Side-chain changes in a nanobody designed against a Burkholderia LprI-domain protein

The starting design is a 121-residue nanobody, modelled against a mostly helical patch of a lysozyme inhibitor LprI N-terminal domain-containing protein from Burkholderia ambifaria.

Target sequence: MAALVFIIFNHWQVFAASISDDAFERCLARTQKDRLSCESDCGLILQGCYEEGISEATEKSDVLQSKIASKSGGACSTLASVYIEDAKVMERDISRRAALLPGWVASELSLNFARQRLSNLRAIEKSCRQLK

Starting nanobody: QVQLVESGGRLVQTGGSLRLSCAASGDIFSILDMGWFRQAPGKEREFVAAITLESGTTYYADSVAGRFTISRDNAKNTVALQMNSLKPEDTAIYYCAAFVVDVSGGATTYWGQGTQVTVSS

Computed backbone of the complex, before any changes:
């Protein structure tokens, strides 16, 4: 029971299953010593890592959306734009609800949303490139 | 609430080896990082080594790199510090630390009571 429960309830396994070497993960590595040695307001260090990860993924998504718009046919450009608009509507609703929950849920979801937008835009770009 | 208990500190000769252990209990699923610090008499507490529990990413102070190894056991609620090629300068009280996230959206570091390591000339 205890050993099996310990393995099952490793809370980082759920989030680590989608891990990539992005700005969030690099910030975690970079701030490891600072987090352990912190004496006050230590959640701010972790919050900064979420913000770096969200910012990087969002910047990369903006660049990629522009690339699709400039290099792809109208149907592919429309697909990318519709996807981003629909994703933002859903994300806004969920984020509002998540902000009511305790802990780090809202931050984790915001990061995962930004990562997913980038991943899906990469899939759109790849598929649209193959149509040529 | 997390509690940390260090063990393994003792007297060793220069060039010897020693393994410290830190067992975490309580809300162990909220621990993001664990690490080791040390404090020699008359000096500030200094960072030694850290590990992020999920990724296994490690970081070492320059003074111990290549000689010390931090690891997490298979249960992931205990970390160890393997200390090789010990020098008199490594004499200190060694403290385990855990960076813990909480349900209020904050985070804090918990400390053990320390274990004495003494390296004789």
């Amino acid at each position: 029971m205890a050993a099996l429960v310990f393995i099952i309830f490793n809370h980082w396994q759920v989030f680590a299953a989608s891990i990539s070497d992005d700005a969030f993960e690099r910030c975690l590595a970079r701030t490891q010593k600072d987090r352990l040695s912190c004496e006050s307001d230590c959640g701010l260090i972790l919050q900064g890592c979420y913000e770096e990860g969200i910012s990087e993924a969002t910047e990369k998504s903006d660049v990629l959306q522009s690339k699709i718009a400039s290099k792809s046919g109208g149907a592919c450009s429309t697909l990318a734009s519709v996807y981003i608009e629909d994703a933002k509507v859903m994300e806004r609703d969920i984020s509002r609800r998540a902000a009511l929950l305790p802990g780090w849920v809202a931050s984790e979801l915001s990061l995962n949303f930004a990562r997913q937008r980038l991943s899906n835009l990469r899939a759109i770009e790849k598929s649209c490139r193959q149509l040529k | 609430q997390v509690q940390l208990v260090e063990s393994g500190g003792r007297l060793v000769q220069t060039g010897g080896s020693l393994r410290l252990s830190c067992a975490a209990s309580g809300d162990i699923f909220s621990i993001l990082d664990m690490g080791w610090f040390r404090q020699a008499p008359g000096k500030e507490r200094e960072f030694v080594a850290a590990i992020t529990l999920e990724s296994g990413t490690t970081y070492y102070a320059d003074s111990v790199a290549g000689r010390f190894t931090i690891s997490r056991d298979n249960a992931k609620n205990t970390v160890a510090l393997q200390m090789n090629s010990l020098k008199p300068e490594d004499t200190a009280i060694y403290y385990c630390a855990a960076f813990v996230v909480d349900v209020s959206g904050g985070a804090t570091t918990y400390w053990g009571q320390g274990t004495q390591v003494t390296v004789s000339s």

Residues are numbered sequentially along each chain, without an antibody scheme. Structures and outcomes alike are computed, so each verdict reflects a predicted interface and no laboratory measurement.

In CDR1, binder D33 forms a salt bridge with target R35, and binder L32 rests on target L46. Framework residue F37 covers target L36 and S37, while framework F47 meets target K33. CDR2 gathers around target Q32 and K33, and CDR3 stretches from target R35, L36 and C42 to the target loop holding G103 and W104. Changes always refer to the binder, and each variant is compared with the baseline, the best design so far.

F29H/L32D is computed to be unfavorable. In the baseline, F29 only grazes target H11, but L32 lies against target L46. The variant has no reliable pose; placing a carboxylate beside that leucine is a plausible cost, though the two changes are not separated.

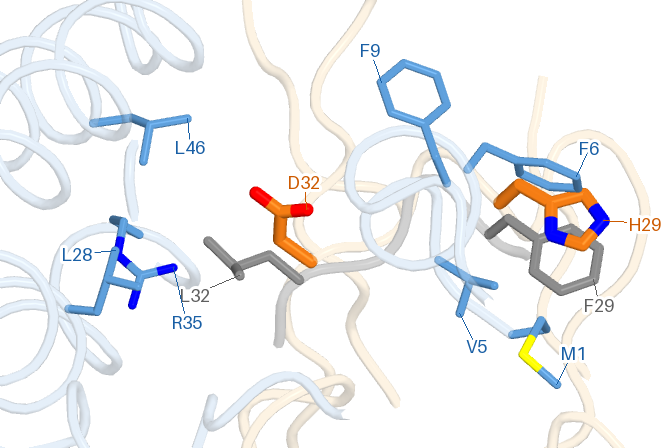
F29H/L32D near target F9, R35 and L46, with old side chains in gray, new ones in orange and target residues in blue. Dashes in these pictures mark polar contacts in a single prediction; the text goes by what most predictions agree on, which may be fewer bonds.

D33K/A50P/T52V/T58K is predicted to be severely damaging. The model cannot place it with confidence. Lysine at 33 would face target R35 with a like charge, and valine at 52 lacks the hydroxyl that bonded to target Q32. Proline at 50 may also distort the strand beside that glutamine, which binder T58 hardly reaches. The blame cannot be divided among them.

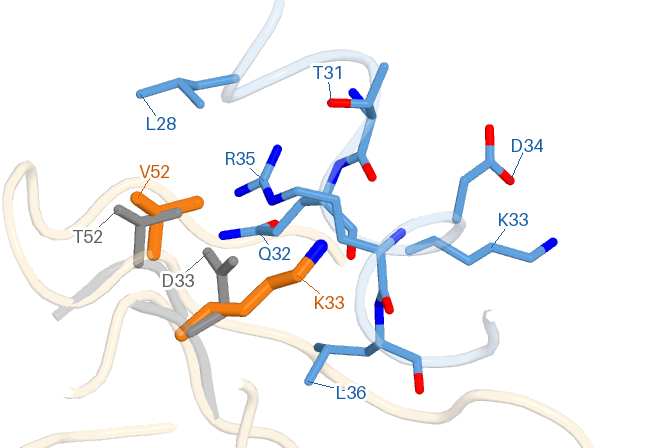
D33K and T52V laid onto the baseline pose, with target Q32, R35 and L36.

F29Y/S30H/G35N/I51L is a poorer predicted binder. The original residues have at most glancing contact with the target, and the variant's placement is uncertain, so contacts do not explain the result.

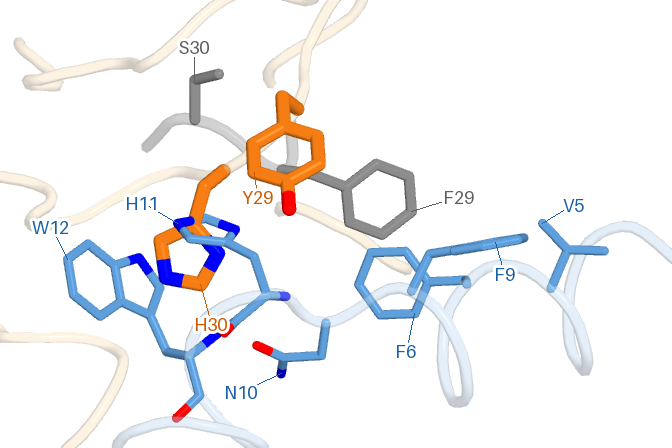
F29Y and S30H overlaid on the baseline pose, near target F9, H11 and W12.

A107V is far less likely to bind, by the model. The alanine's methyl group sits against target C42, and no dependable pose emerges with valine. Branching so close to the backbone may crowd this spot or alter the shape of CDR3.

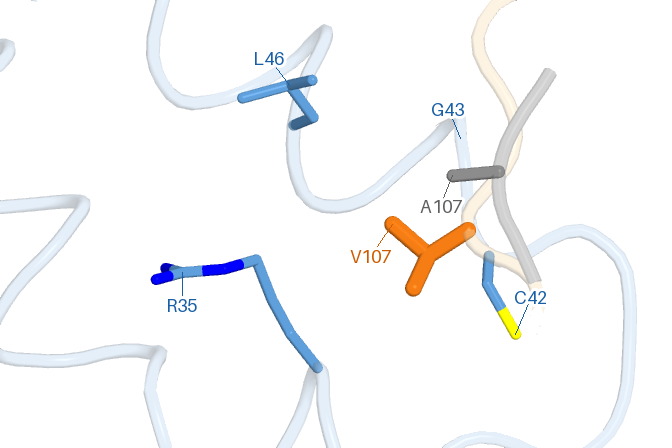
A107V laid onto the baseline pose, beside target C42, G43 and L46.

F29I/L32I/G106L/A107G is computed to be unfavorable. Besides the peripheral F29, it alters the leucine on target L46, the glycine whose backbone bonds to target W104, and the alanine on target C42. Moving a glycine along CDR3 could reshape the loop, but without a trustworthy pose this remains a guess.

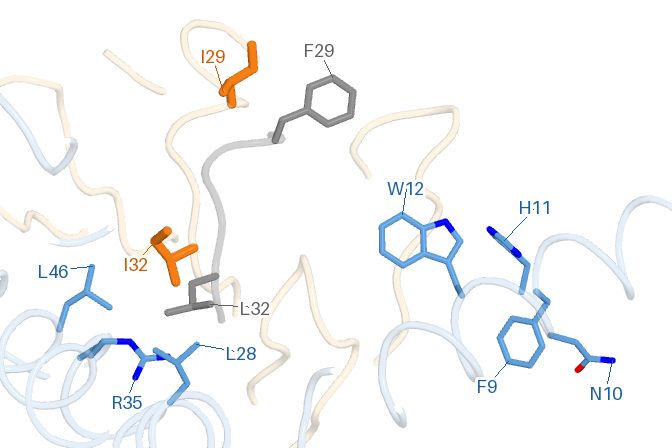
F29I and L32I with target H11, R35 and L46.

T109F is predicted to be very damaging. Threonine nestles against target L36 and hydrogen-bonds to the backbone of target R35 and L36. With phenylalanine the model finds no convincing arrangement, probably because a ring is too large for a position so near the target's main chain.

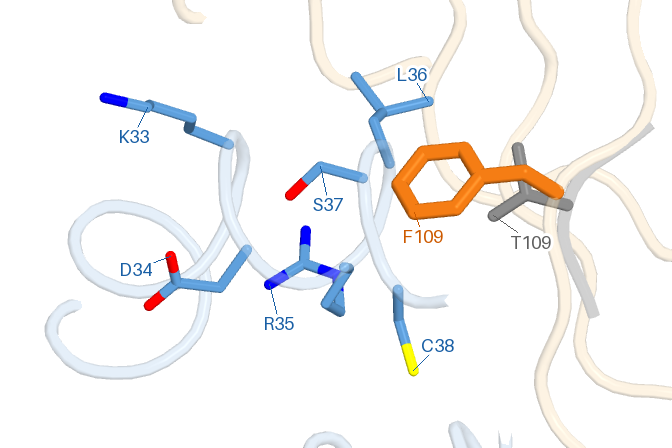
T109F overlaid on the baseline pose, with target R35, L36 and S37.

D33T/A98M is a much poorer predicted binder. Neutral threonine cannot keep the salt bridge to target R35, and methionine adds bulk where alanine just brushed target L36. The pose becomes uncertain. Losing the charge is a likely cause, although A98M may contribute.

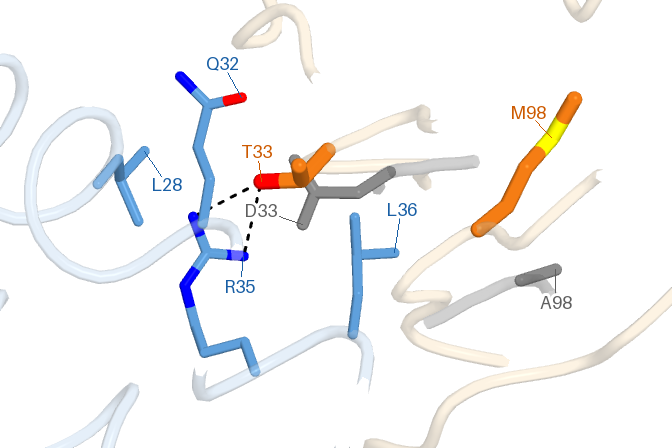
D33T/A98M near target Q32, R35 and L36.

Y59Q is predicted to be advantageous and becomes the baseline. Tyrosine leaned on target K33, whereas glutamine hydrogen-bonds to target Q32 and the backbone of target A29. A flexible amide seems to suit these polar groups. The whole pose shifts too: binder D33 now touches and bonds to target Q32, binder F99 trades target L36 for L46, and binder V103 and G106 lose their backbone bonds to the target loop.

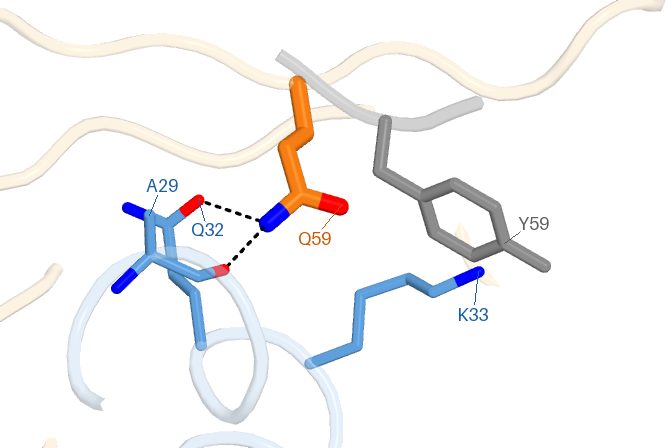
Y59Q with target A29, Q32 and K33.

F99Y is computed to be favorable and is carried forward. The ring keeps its place against target R35, C42 and L46, while the added hydroxyl bonds to the backbone of target C42. This may steady CDR3, since binder V103 and G106 regain their backbone bonds to target G103 and W104. In exchange, binder G105 loses a backbone bond to target W104, and binder D33 stops packing against target Q32.

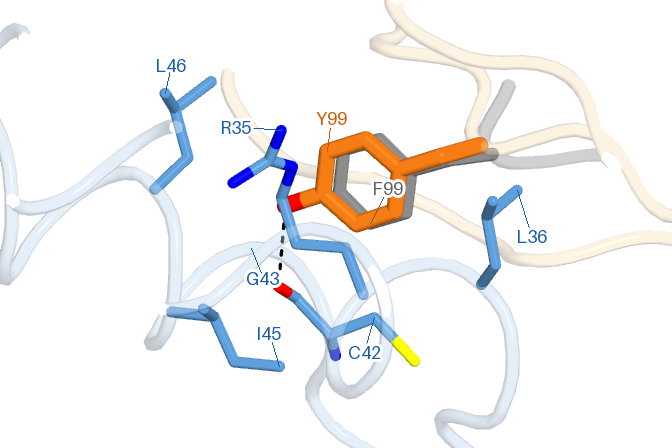
F99Y among target R35, C42 and L46.

M34R is predicted to be tolerated, with no clear gain or loss, and is not kept. Methionine and arginine both only skim target L36, which may be why so different a side chain matters so little.

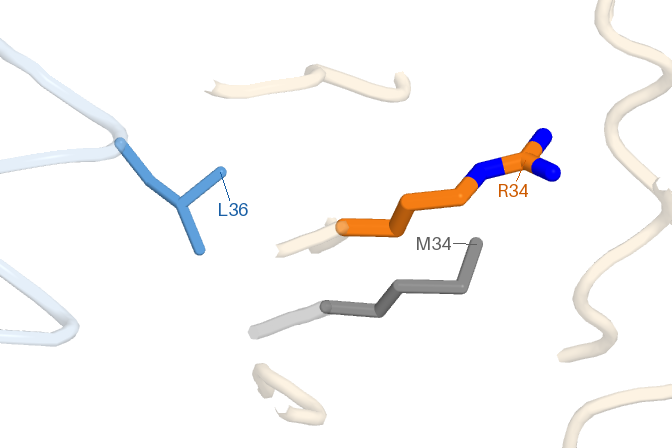
M34R beside target L36.

S55R/V101L is more likely to bind, by the model, and becomes the baseline. Serine had no lasting contact, but arginine reaches target E25 to form a salt bridge. Leucine keeps valine's contact with target W104 and extends to target L46, spanning two hydrophobic side chains. Binder T52 meanwhile loses its hydrogen bond to target Q32. Either change could supply the gain.

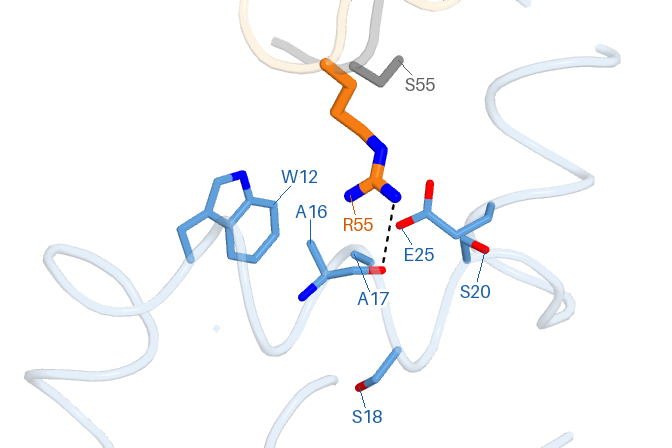
S55R with target S18, S20 and E25.

S30G/T52L/R55S/T109V is a better predicted binder, and all four changes are kept. L52 packs against target L28 and Q32, where threonine had been left with little contact. V109 stays on target L36 but gives up the bond to target R35's backbone. Returning to S55 removes the salt bridge to target E25, and binder position 30 remains out of contact.

Nearby, binder T57 gains a backbone bond to target Q32, binder D33 loses its bond to that glutamine, and binder Q59 swaps its earlier hydrogen bonds for one to target K33's backbone. Better nonpolar packing may outweigh the polar losses, though no change is tested alone.

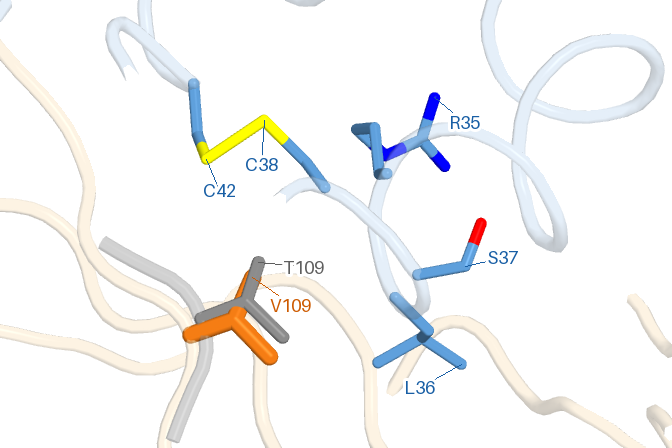
T109V near target R35, L36 and S37.

A98I/A107Y is computed to be unfavorable. Position 98 still scarcely meets target L36. Tyrosine at 107 lies against target L46 and W104, where alanine by now only grazed target C42 and G43. However, binder V103 and G106 lose their backbone bonds to the target loop, and binder F29 leaves target G103. The new packing seems to come at the expense of the fit between loops.

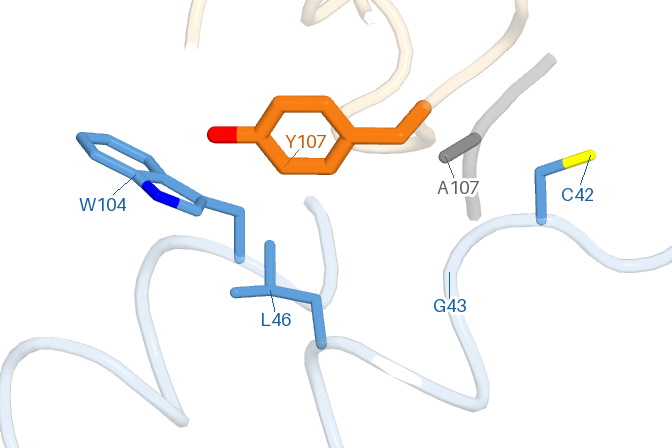
A107Y with target C42, G43, L46 and W104.

L32P/A97L is predicted to be damaging. Leucine at 32 covered target R35 and L46, and proline makes no stable contact. L97 does reach target L36, and the backbone bond to target Q32 passes from binder T57 to binder I51. Uncovering target L46 may cost more than the added contact returns.

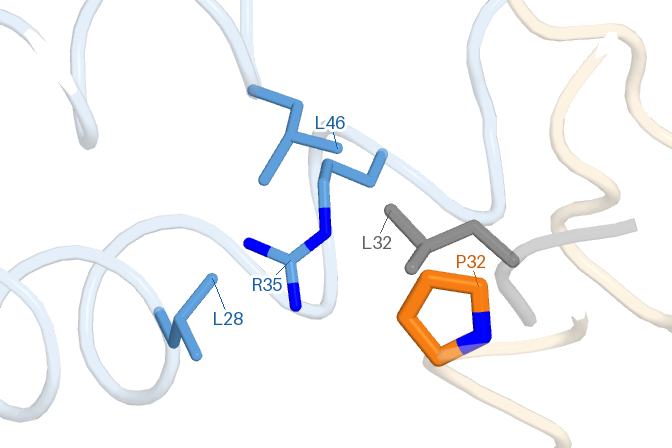
L32P near target L28, R35 and L46.

A50M/L52P is far less likely to bind, by the model. Methionine extends alanine's contact with target Q32 to target K33 and L36, but proline abandons target L28 and hardly meets target Q32. Binder T57 and Q59 also lose their hydrogen bonds to the target, suggesting a disturbed CDR2. A new bond from binder S55 to target E25 and contact between binder A107 and target C42 do not compensate.

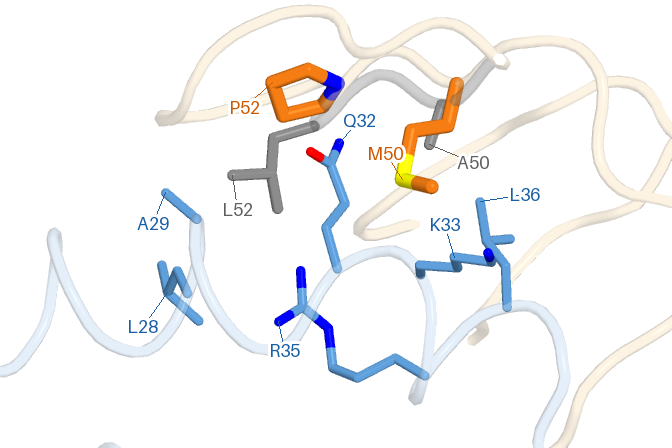
A50M/L52P with target L28, Q32, K33 and L36.

Y99W is computed to be strongly unfavorable. Tryptophan still touches target R35 and L46, adds target L36 and bonds to target R35's backbone, but it loses tyrosine's packing and hydrogen bond at target C42. Binder F29 and L32 come away from target G103 and R35, respectively, while binder D33 and A107 pick up target Q32 and C42. The larger ring apparently fits less well where both six-membered rings reached target C42.

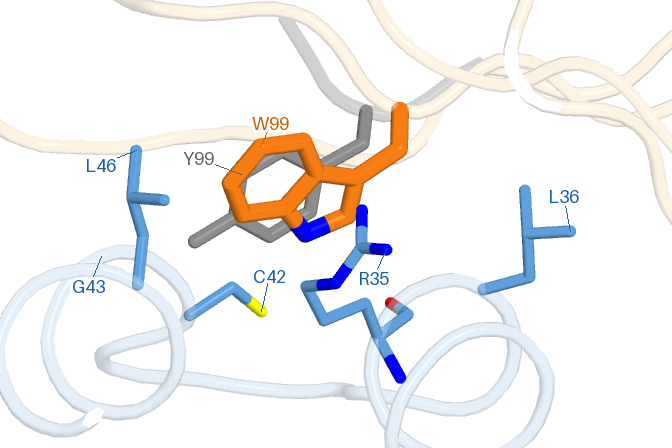
Y99W among target R35, L36, C42 and L46.

L32A/D33E/G35D/L52Y is a far poorer predicted binder. No reliable pose remains to show why. Alanine shortens the side chain on target R35 and L46, glutamate lengthens the partner of target R35, aspartate puts charge near target L36, and tyrosine adds bulk at target L28 and Q32. Keeping a negative charge at binder position 33 is not enough in this combination.

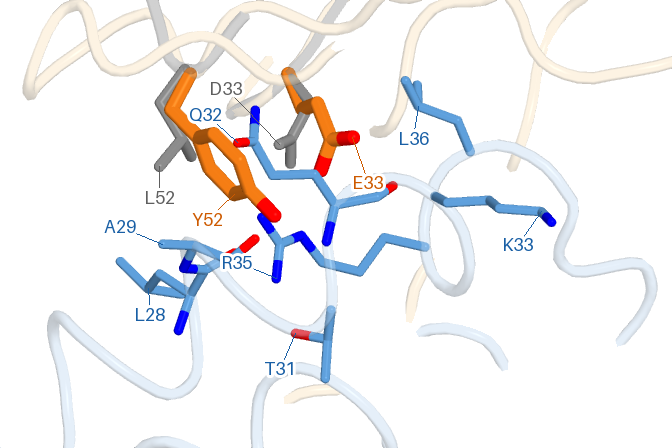
L52Y and D33E laid onto the baseline pose, with target L28, Q32, R35 and L36.

Y99W/G105P is predicted to be severely damaging. Proline rests on target W104, which glycine only brushed. Tryptophan retains packing on target R35, C42 and L46 here, but again bonds to the backbone of target R35 in place of C42. Binder A107 gains target C42, while binder L32 loses target R35 and L46 and binder F29 loses target G103. The redirected bond and weakened CDR1 contacts recur in both tryptophan variants, making them plausible causes.

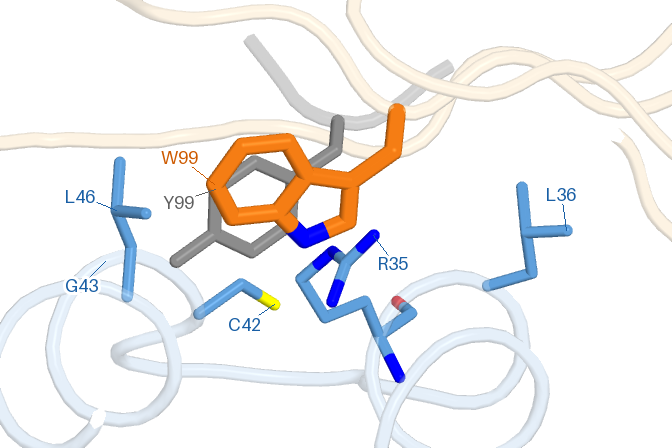
Y99W with target R35, C42, G43 and L46.

The best design overall carries S30G/T52L/Y59Q/F99Y/V101L/T109V. It is a far better predicted binder than the start, and its interface is modelled with confidence.

Final nanobody: QVQLVESGGRLVQTGGSLRLSCAASGDIFGILDMGWFRQAPGKEREFVAAILLESGTTQYADSVAGRFTISRDNAKNTVALQMNSLKPEDTAIYYCAAYVLDVSGGATVYWGQGTQVTVSS

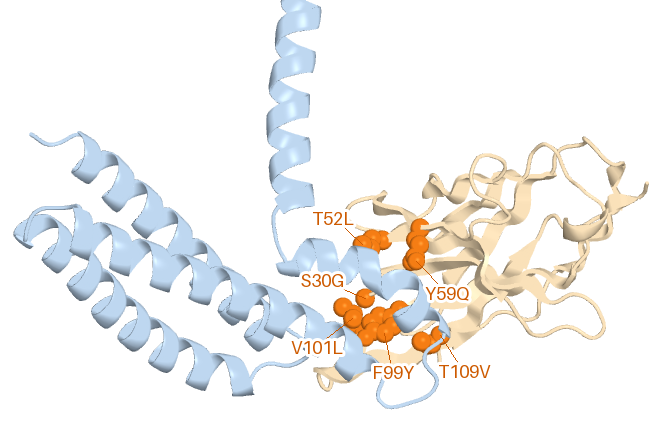
The whole final complex, with the target in pale blue, the binder in pale orange and side chains that differ from the start as orange spheres.

The predictions favor a binder that surrounds target R35, L36, C42 and L46. That means aspartate at binder position 33 to pair with the arginine, leucine at 32 beside it, and tyrosine at 99 to combine ring packing with a backbone hydrogen bond. Framework F37 and a compact threonine or valine at binder position 109 cover target L36, and framework F47 rests on target K33.

Along target L28 to K33, the model favors glutamine at binder position 59, with alanine at 50 and leucine at 52 supported only by combined changes. The salt bridge to target E25 appears dispensable. At the target loop, the preferred arrangement has binder L101 on target W104, with binder V103 and G106 bonding through their backbones.

The clearest things to avoid, by these predictions, are tryptophan at binder position 99, valine at 107 and phenylalanine at 109. Combinations that remove the charge at 33 or put proline at 32, 50 or 52 also fare poorly. Extra side-chain contact tends not to help in the model when existing backbone hydrogen bonds are lost with it.